Reshaping a minibinder against a Streptomyces methyltransferase

A tryptophan on one of the target's helices is the landmark of this site, which extends across neighbouring loops to the edge of a beta sheet. The target is an S-adenosyl methyltransferase from Streptomyces, and the binder has 80 residues, with two strands and three helices.

Target sequence: MHDPDAILERAARTLDFSRPVALTMLGVVNFIMDTDRARAIVRRLLDGVPSGSYLVISHPTTEVDGEAMTEAVRYWNSQGSAPMTLRTREELLRLFDGVDVLEPGVVSCSRWRPAPSGKDEIVDVTHFCGVAKKP

Starting binder: MKKLYNLFLFEVEEDGEALNVPLPIPENLGEQKKFLESLDEDSPEYKAFSKYLEGLFKIFGSEESAEKFQKKLFKKIKKQ

Every structure and every verdict on binding here is computed, not measured. Each mutant is made from and compared with the reference, the best design so far, and its replacements carry forward only if it becomes the new reference. Target residues are marked as such; all others are the binder's.

1. Pro44Leu and Leu56Asp both alter helix 2, where Pro44 grazes target Ala68 and Leu56 rests on target His127. With the pair, the binder's predicted hold loosens drastically. No reliable pose emerges. Burying a carboxylate in place of leucine could be costly, but this mutant cannot separate the two replacements.

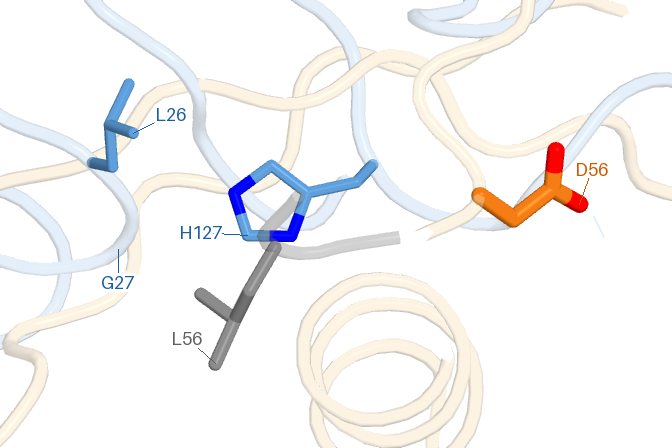
Leu56Asp, overlaid on the reference pose near target Leu26, Gly27 and His127, with the old side chain gray, the new one orange and target residues blue. Dashes in these pictures mark polar contacts in a single prediction; the description keeps to bonds found in a majority of the models.

2. Phe10Met and Glu11Asp in strand 1 accompany Leu56Ile. Phe10 pairs its backbone with target Ala22, Glu11 touches target Leu15 and Asp16, and Leu56 meets target His127. Together they leave predicted binding essentially unchanged. Met10 and Ile56 preserve those contacts, while the shorter Asp11 largely withdraws, suggesting that the glutamate contributes little.

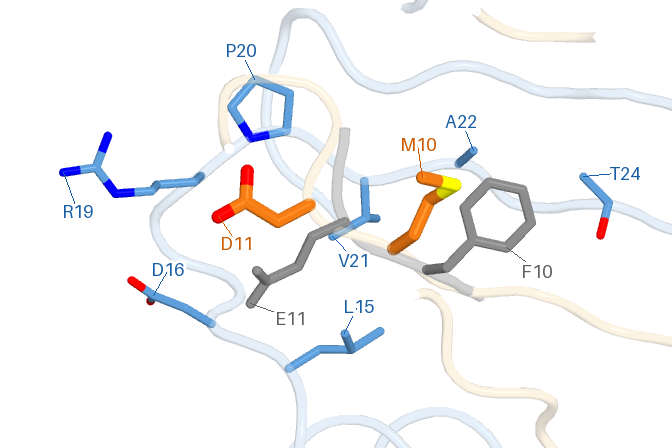
Glu11Asp and Phe10Met beside target Leu15, Asp16, Arg19 and Ala22.

3. Pro44Leu now comes alone, changing the residue that brushes target Ala68. Relative to the reference, it sharply lowers predicted affinity. Again there is no dependable pose, so this replacement could account for the first mutant by itself. So faint a contact does not explain the loss; the proline may instead shape the start of helix 2.

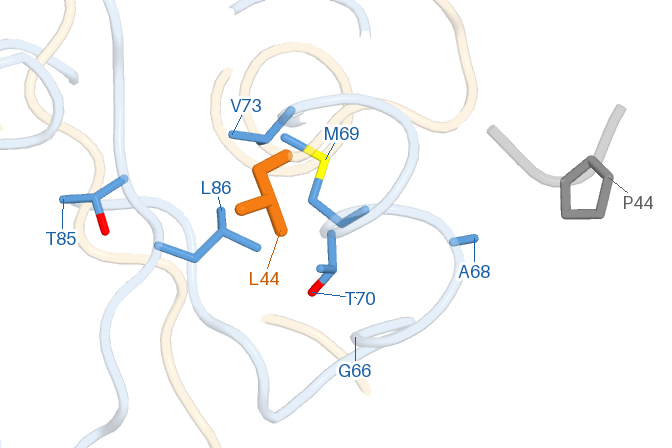
Pro44Leu, overlaid on the reference pose near target Ala68, Met69 and Thr70.

4. Leu9Ala trims a strand 1 side chain lodged among target Ala11, Leu15, Phe17 and Leu23. The model says this strengthens the interface, and the mutant becomes the reference. Ala9 only skims the target, but Phe8, Leu19 and Ile59 gain contact with target Thr24, Thr14 and Leu26 respectively, while Ile59 and Phe69 give up other contacts. Removing bulk probably lets the binder settle differently against the sheet.

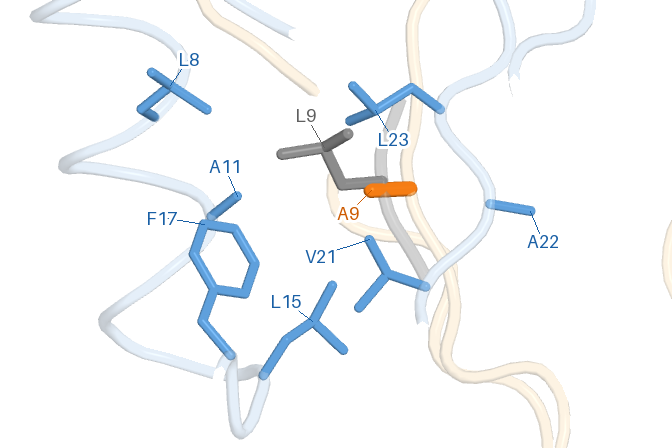
Leu9Ala among target Ala11, Leu15, Phe17 and Leu23.

5. Pro44Ala, Glu45Gln and Ala48Ser cluster in helix 2. Pro44 lies near target Ala68, Glu45 against target Glu71, Ala72 and Tyr75, and Ala48 against target Ala68 and Met69. With these replacements, the modelled hold loosens. Ala44 makes no lasting contact, Gln45 scarcely reaches target Glu71, and Ser48 keeps only target Ala68. The helix seems less well seated, though no single replacement can be blamed.

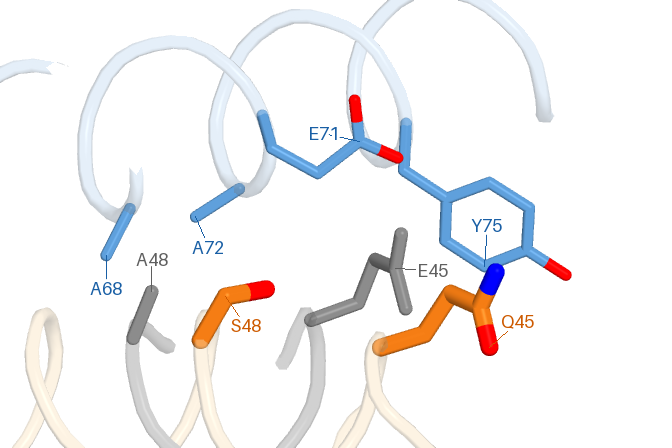
Ala48Ser and Glu45Gln near target Ala68, Glu71, Ala72 and Tyr75, with the old binder overlaid on the new pose.

6. Tyr52Met replaces a helix 2 ring that lies against target Pro60, Met69 and His127 and hydrogen-bonds to target Asn30. It weakens predicted binding. Methionine keeps the packing partners but loses the bond to target Asn30, and Phe49 parts from target Met69. In this pose, the ring and its hydroxyl apparently offer something a flexible nonpolar chain does not.

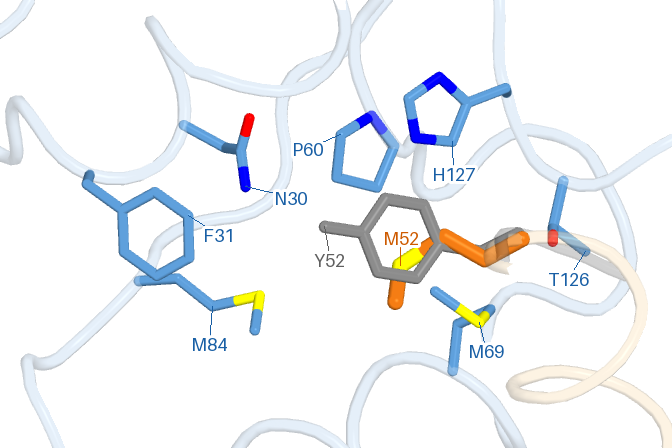
Tyr52Met with target Asn30, Pro60, Met69 and His127.

7. Glu45Trp and Lys51Glu in helix 2 join Lys76Asn in helix 3. Glu45 touches target Glu71, Ala72 and Tyr75, Lys51 forms a salt bridge with target Asp65, and Lys76 lies along target Trp112 and Arg113. Against the reference, computed affinity falls steeply. No trustworthy pose remains. Repulsion between Glu51 and target Asp65 is plausible, but the bulky tryptophan or short asparagine could also be responsible.

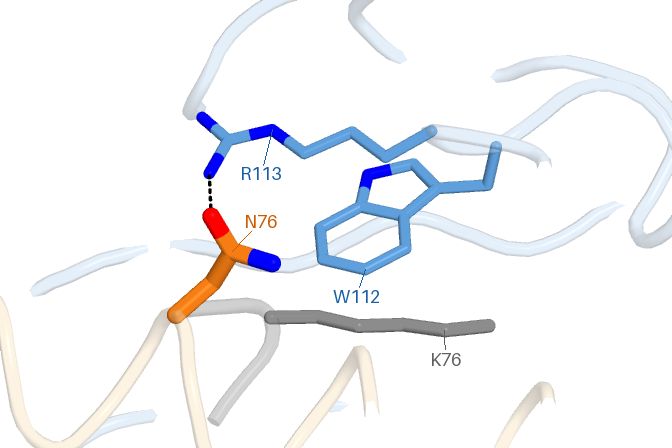
Lys76Asn beside target Trp112 and Arg113.

8. Asn20Gln and Pro24Leu in strand 2 come with Tyr52Met. Asn20 has no stable contact, Pro24 grazes target Ile7 and Arg10, and Tyr52 engages target Asn30, Pro60, Met69 and His127. The model finds a stronger interface, and all three enter the reference. The pose shifts, with strand 2 apparently taking over the sheet edge from strand 1. Gln20 pairs with the backbone of target Ala22 and hydrogen-bonds to target Asp16, Arg19 and Pro20. Leu24 pairs with target Thr24 and Leu26, and its side chain meets target Ile7, Met25 and Val28. Replacing proline frees a backbone NH, which probably helps this pairing. Met52 stays on target Pro60 and Met69; since it was unfavorable alone, the strand replacements are the likelier source of the gain.

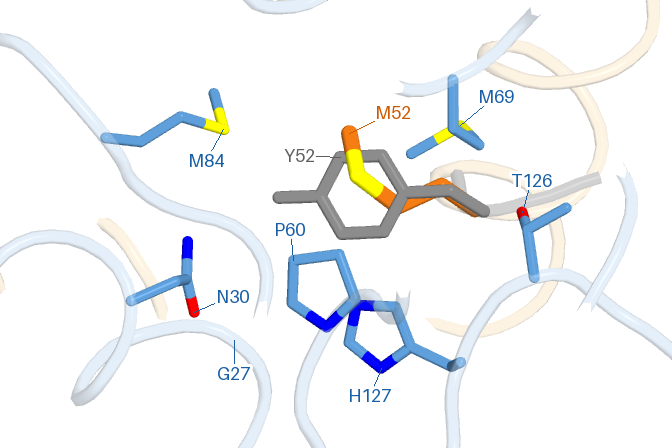
Tyr52Met amid target Gly27, Asn30, Pro60, Met69 and Thr126.

9. Gln20Tyr changes the residue bonded to target Asp16, Arg19 and Pro20, and Lys51Gln neutralizes the partner of target Asp65. With both, the predicted hold loosens severely. The binder cannot be placed with confidence. A rigid ring may not fit where the amide did, and glutamine cannot form a salt bridge, but neither effect is isolated.

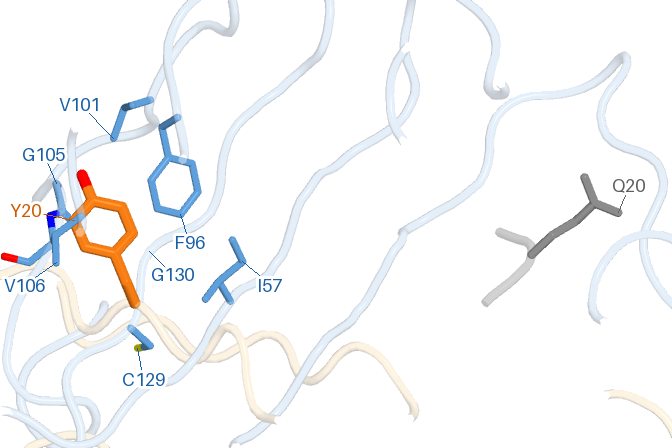
Gln20Tyr, overlaid on the reference pose, with target Ile57, Phe96, Val101 and Val106.

10. Val21Phe and Leu23Tyr enlarge strand 2 side chains, and Ala48Leu adds bulk to helix 2. Val21 skims target Leu15, Ala22 and Thr24, Leu23 covers target Thr24 and Leu26, and Ala48 abuts target Ala68 and Met69. The combination greatly weakens predicted binding. All three new side chains touch the target, yet Leu24 loses its backbone bond to target Leu26, and Glu31 its packing against target Trp76. The extra volume may wedge the surfaces apart.

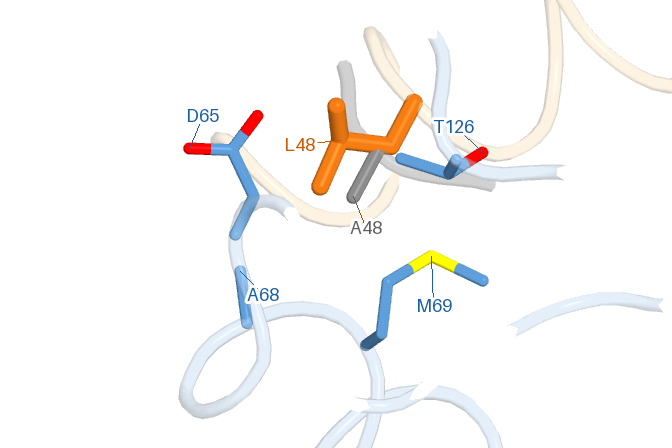
Ala48Leu against target Asp65, Ala68, Met69 and Thr126.

11. Pro22Ile in strand 2 is paired with Gln70Met in helix 3. Pro22 sits against target Leu15, Val21, Ala22 and Leu23, and both old residues hydrogen-bond to target Thr24. Predicted affinity rises above that of the reference, so both replacements are kept. Ile22 adds a backbone bond to target Ala22 and reaches target Ala11 and Phe17, while Met70 now rests against target Thr24. A freed NH and fuller hydrophobic packing are a likely explanation, although the methionine may share the credit.

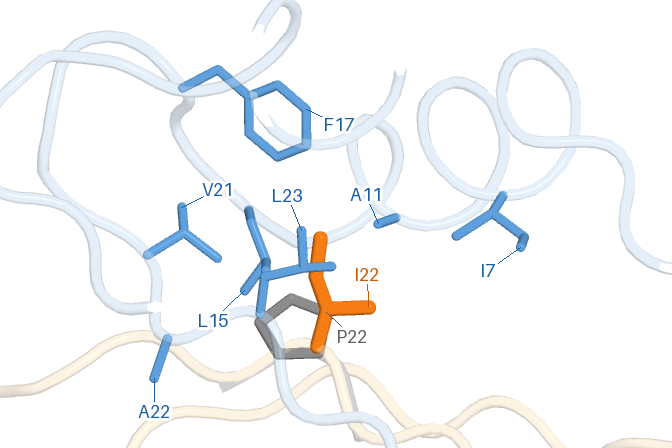
Pro22Ile among target Ala11, Phe17, Val21, Ala22 and Leu23.

12. Ala9Val and Leu24Ile put a beta-branched residue in each strand. Ala9 now touches target Ala11, Thr14 and Leu15, and Leu24 touches target Ile7, Met25 and Val28. The model says the interface stays about as strong. Both positions keep their partners, and Ile24 also reaches target Met1, so these sites appear to tolerate modest changes in aliphatic shape.

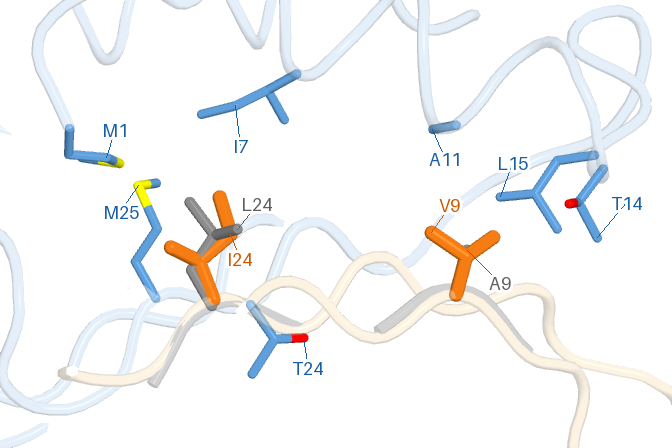
Leu24Ile and Ala9Val with target Met1, Ile7, Ala11, Leu15 and Met25.

13. Ile59Leu moves the branch point of a helix 2 side chain that leans on target Leu26. With it, the predicted hold is about the same. Leu59 makes only glancing contact there, which suggests that close packing at this spot matters little.

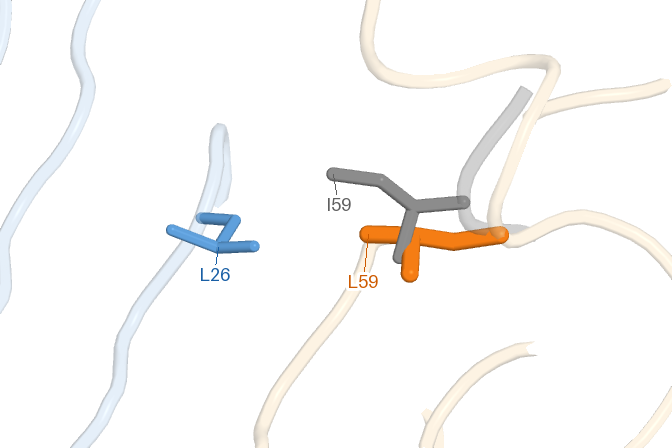
Ile59Leu beside target Leu26.

14. Glu31Asp shortens a helix 1 residue that lies against target Trp76 and hydrogen-bonds to target Ser81. It leaves computed binding effectively unchanged. Asp31 loses the bond and hardly reaches the ring, so those interactions are probably dispensable.

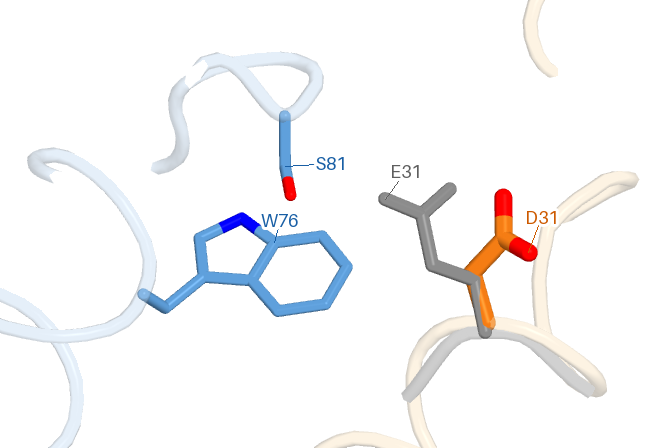
Glu31Asp near target Trp76 and Ser81.

15. Lys51Arg and Leu56Phe enlarge two helix 2 residues. Lys51 bridges to target Asp65 and touches target Val125 and Thr126, while Leu56 contacts target Leu26 and His127. Expected affinity stays near the reference level. Arg51 keeps the salt bridge but not the packing, and Phe56 adds target Gly27 to its partners. Preserving the charge and the hydrophobic cover seems to be enough.

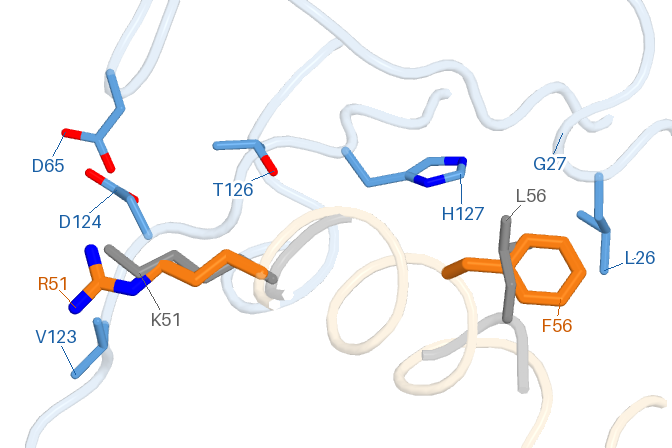
Lys51Arg and Leu56Phe with target Leu26, Gly27, Asp65 and His127.

16. Glu31Phe puts an aromatic ring in place of the glutamate that contacts target Trp76 and Ser81. The model finds the interface about as strong as before. Phe31 merely brushes the tryptophan and cannot hydrogen-bond through its side chain. As with aspartate, the position appears to contribute little.

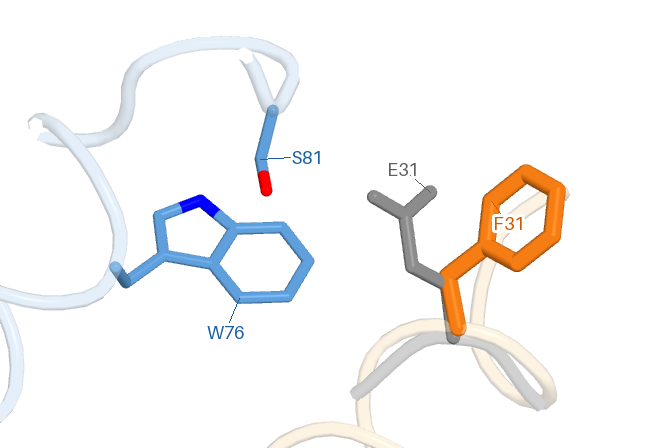
Glu31Phe near target Trp76 and Ser81.

The best design overall is mutant 11, which carries Leu9Ala, Asn20Gln, Pro22Ile, Pro24Leu, Tyr52Met and Gln70Met. It is predicted to bind far better than the starting binder, and its interface is modelled with confidence.

Final binder: MKKLYNLFAFEVEEDGEALQVILLIPENLGEQKKFLESLDEDSPEYKAFSKMLEGLFKIFGSEESAEKFMKKLFKKIKKQ

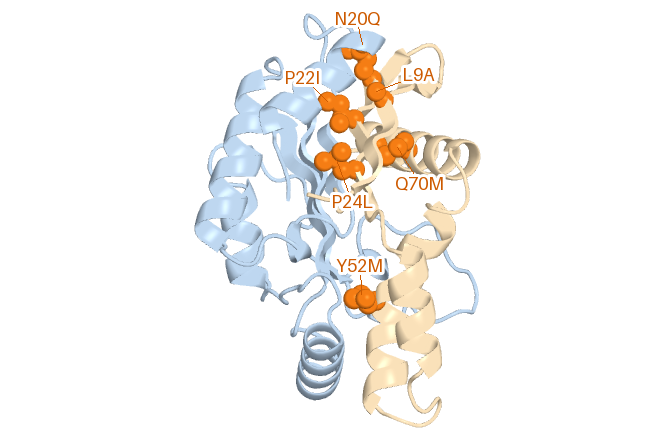
The whole final complex, with the target pale blue, the binder pale orange and the side chains that differ from the start as orange spheres.

The predictions favor a binder that extends the target's sheet, pairing backbones along target Ala22, Thr24 and Leu26. On that binder strand, they favor glutamine at position 20 to bond with the adjacent target loop, and aliphatic residues rather than proline at 22 and 24, supplying both backbone NH groups and hydrophobic packing. Position 9 is best kept small, as alanine or valine.

Along helix 2, the favored pattern is proline at 44, alanine at 48, a positive charge at 51 facing target Asp65, and hydrophobic residues at 52 and 56. Methionine at 52 is accommodated, though tyrosine did better in the only direct comparison. Phe35 covers target Trp76, and Leu73 and Lys76 cover target Trp112, but none was tested alone. Positions 31 and 59 tolerate the replacements tried. The clearest thing to avoid is leucine at 44. On the less certain evidence of combined replacements, the predictions also disfavor an aromatic ring at 20, added bulk at 21, 23 and 48, and loss of the positive charge at 51.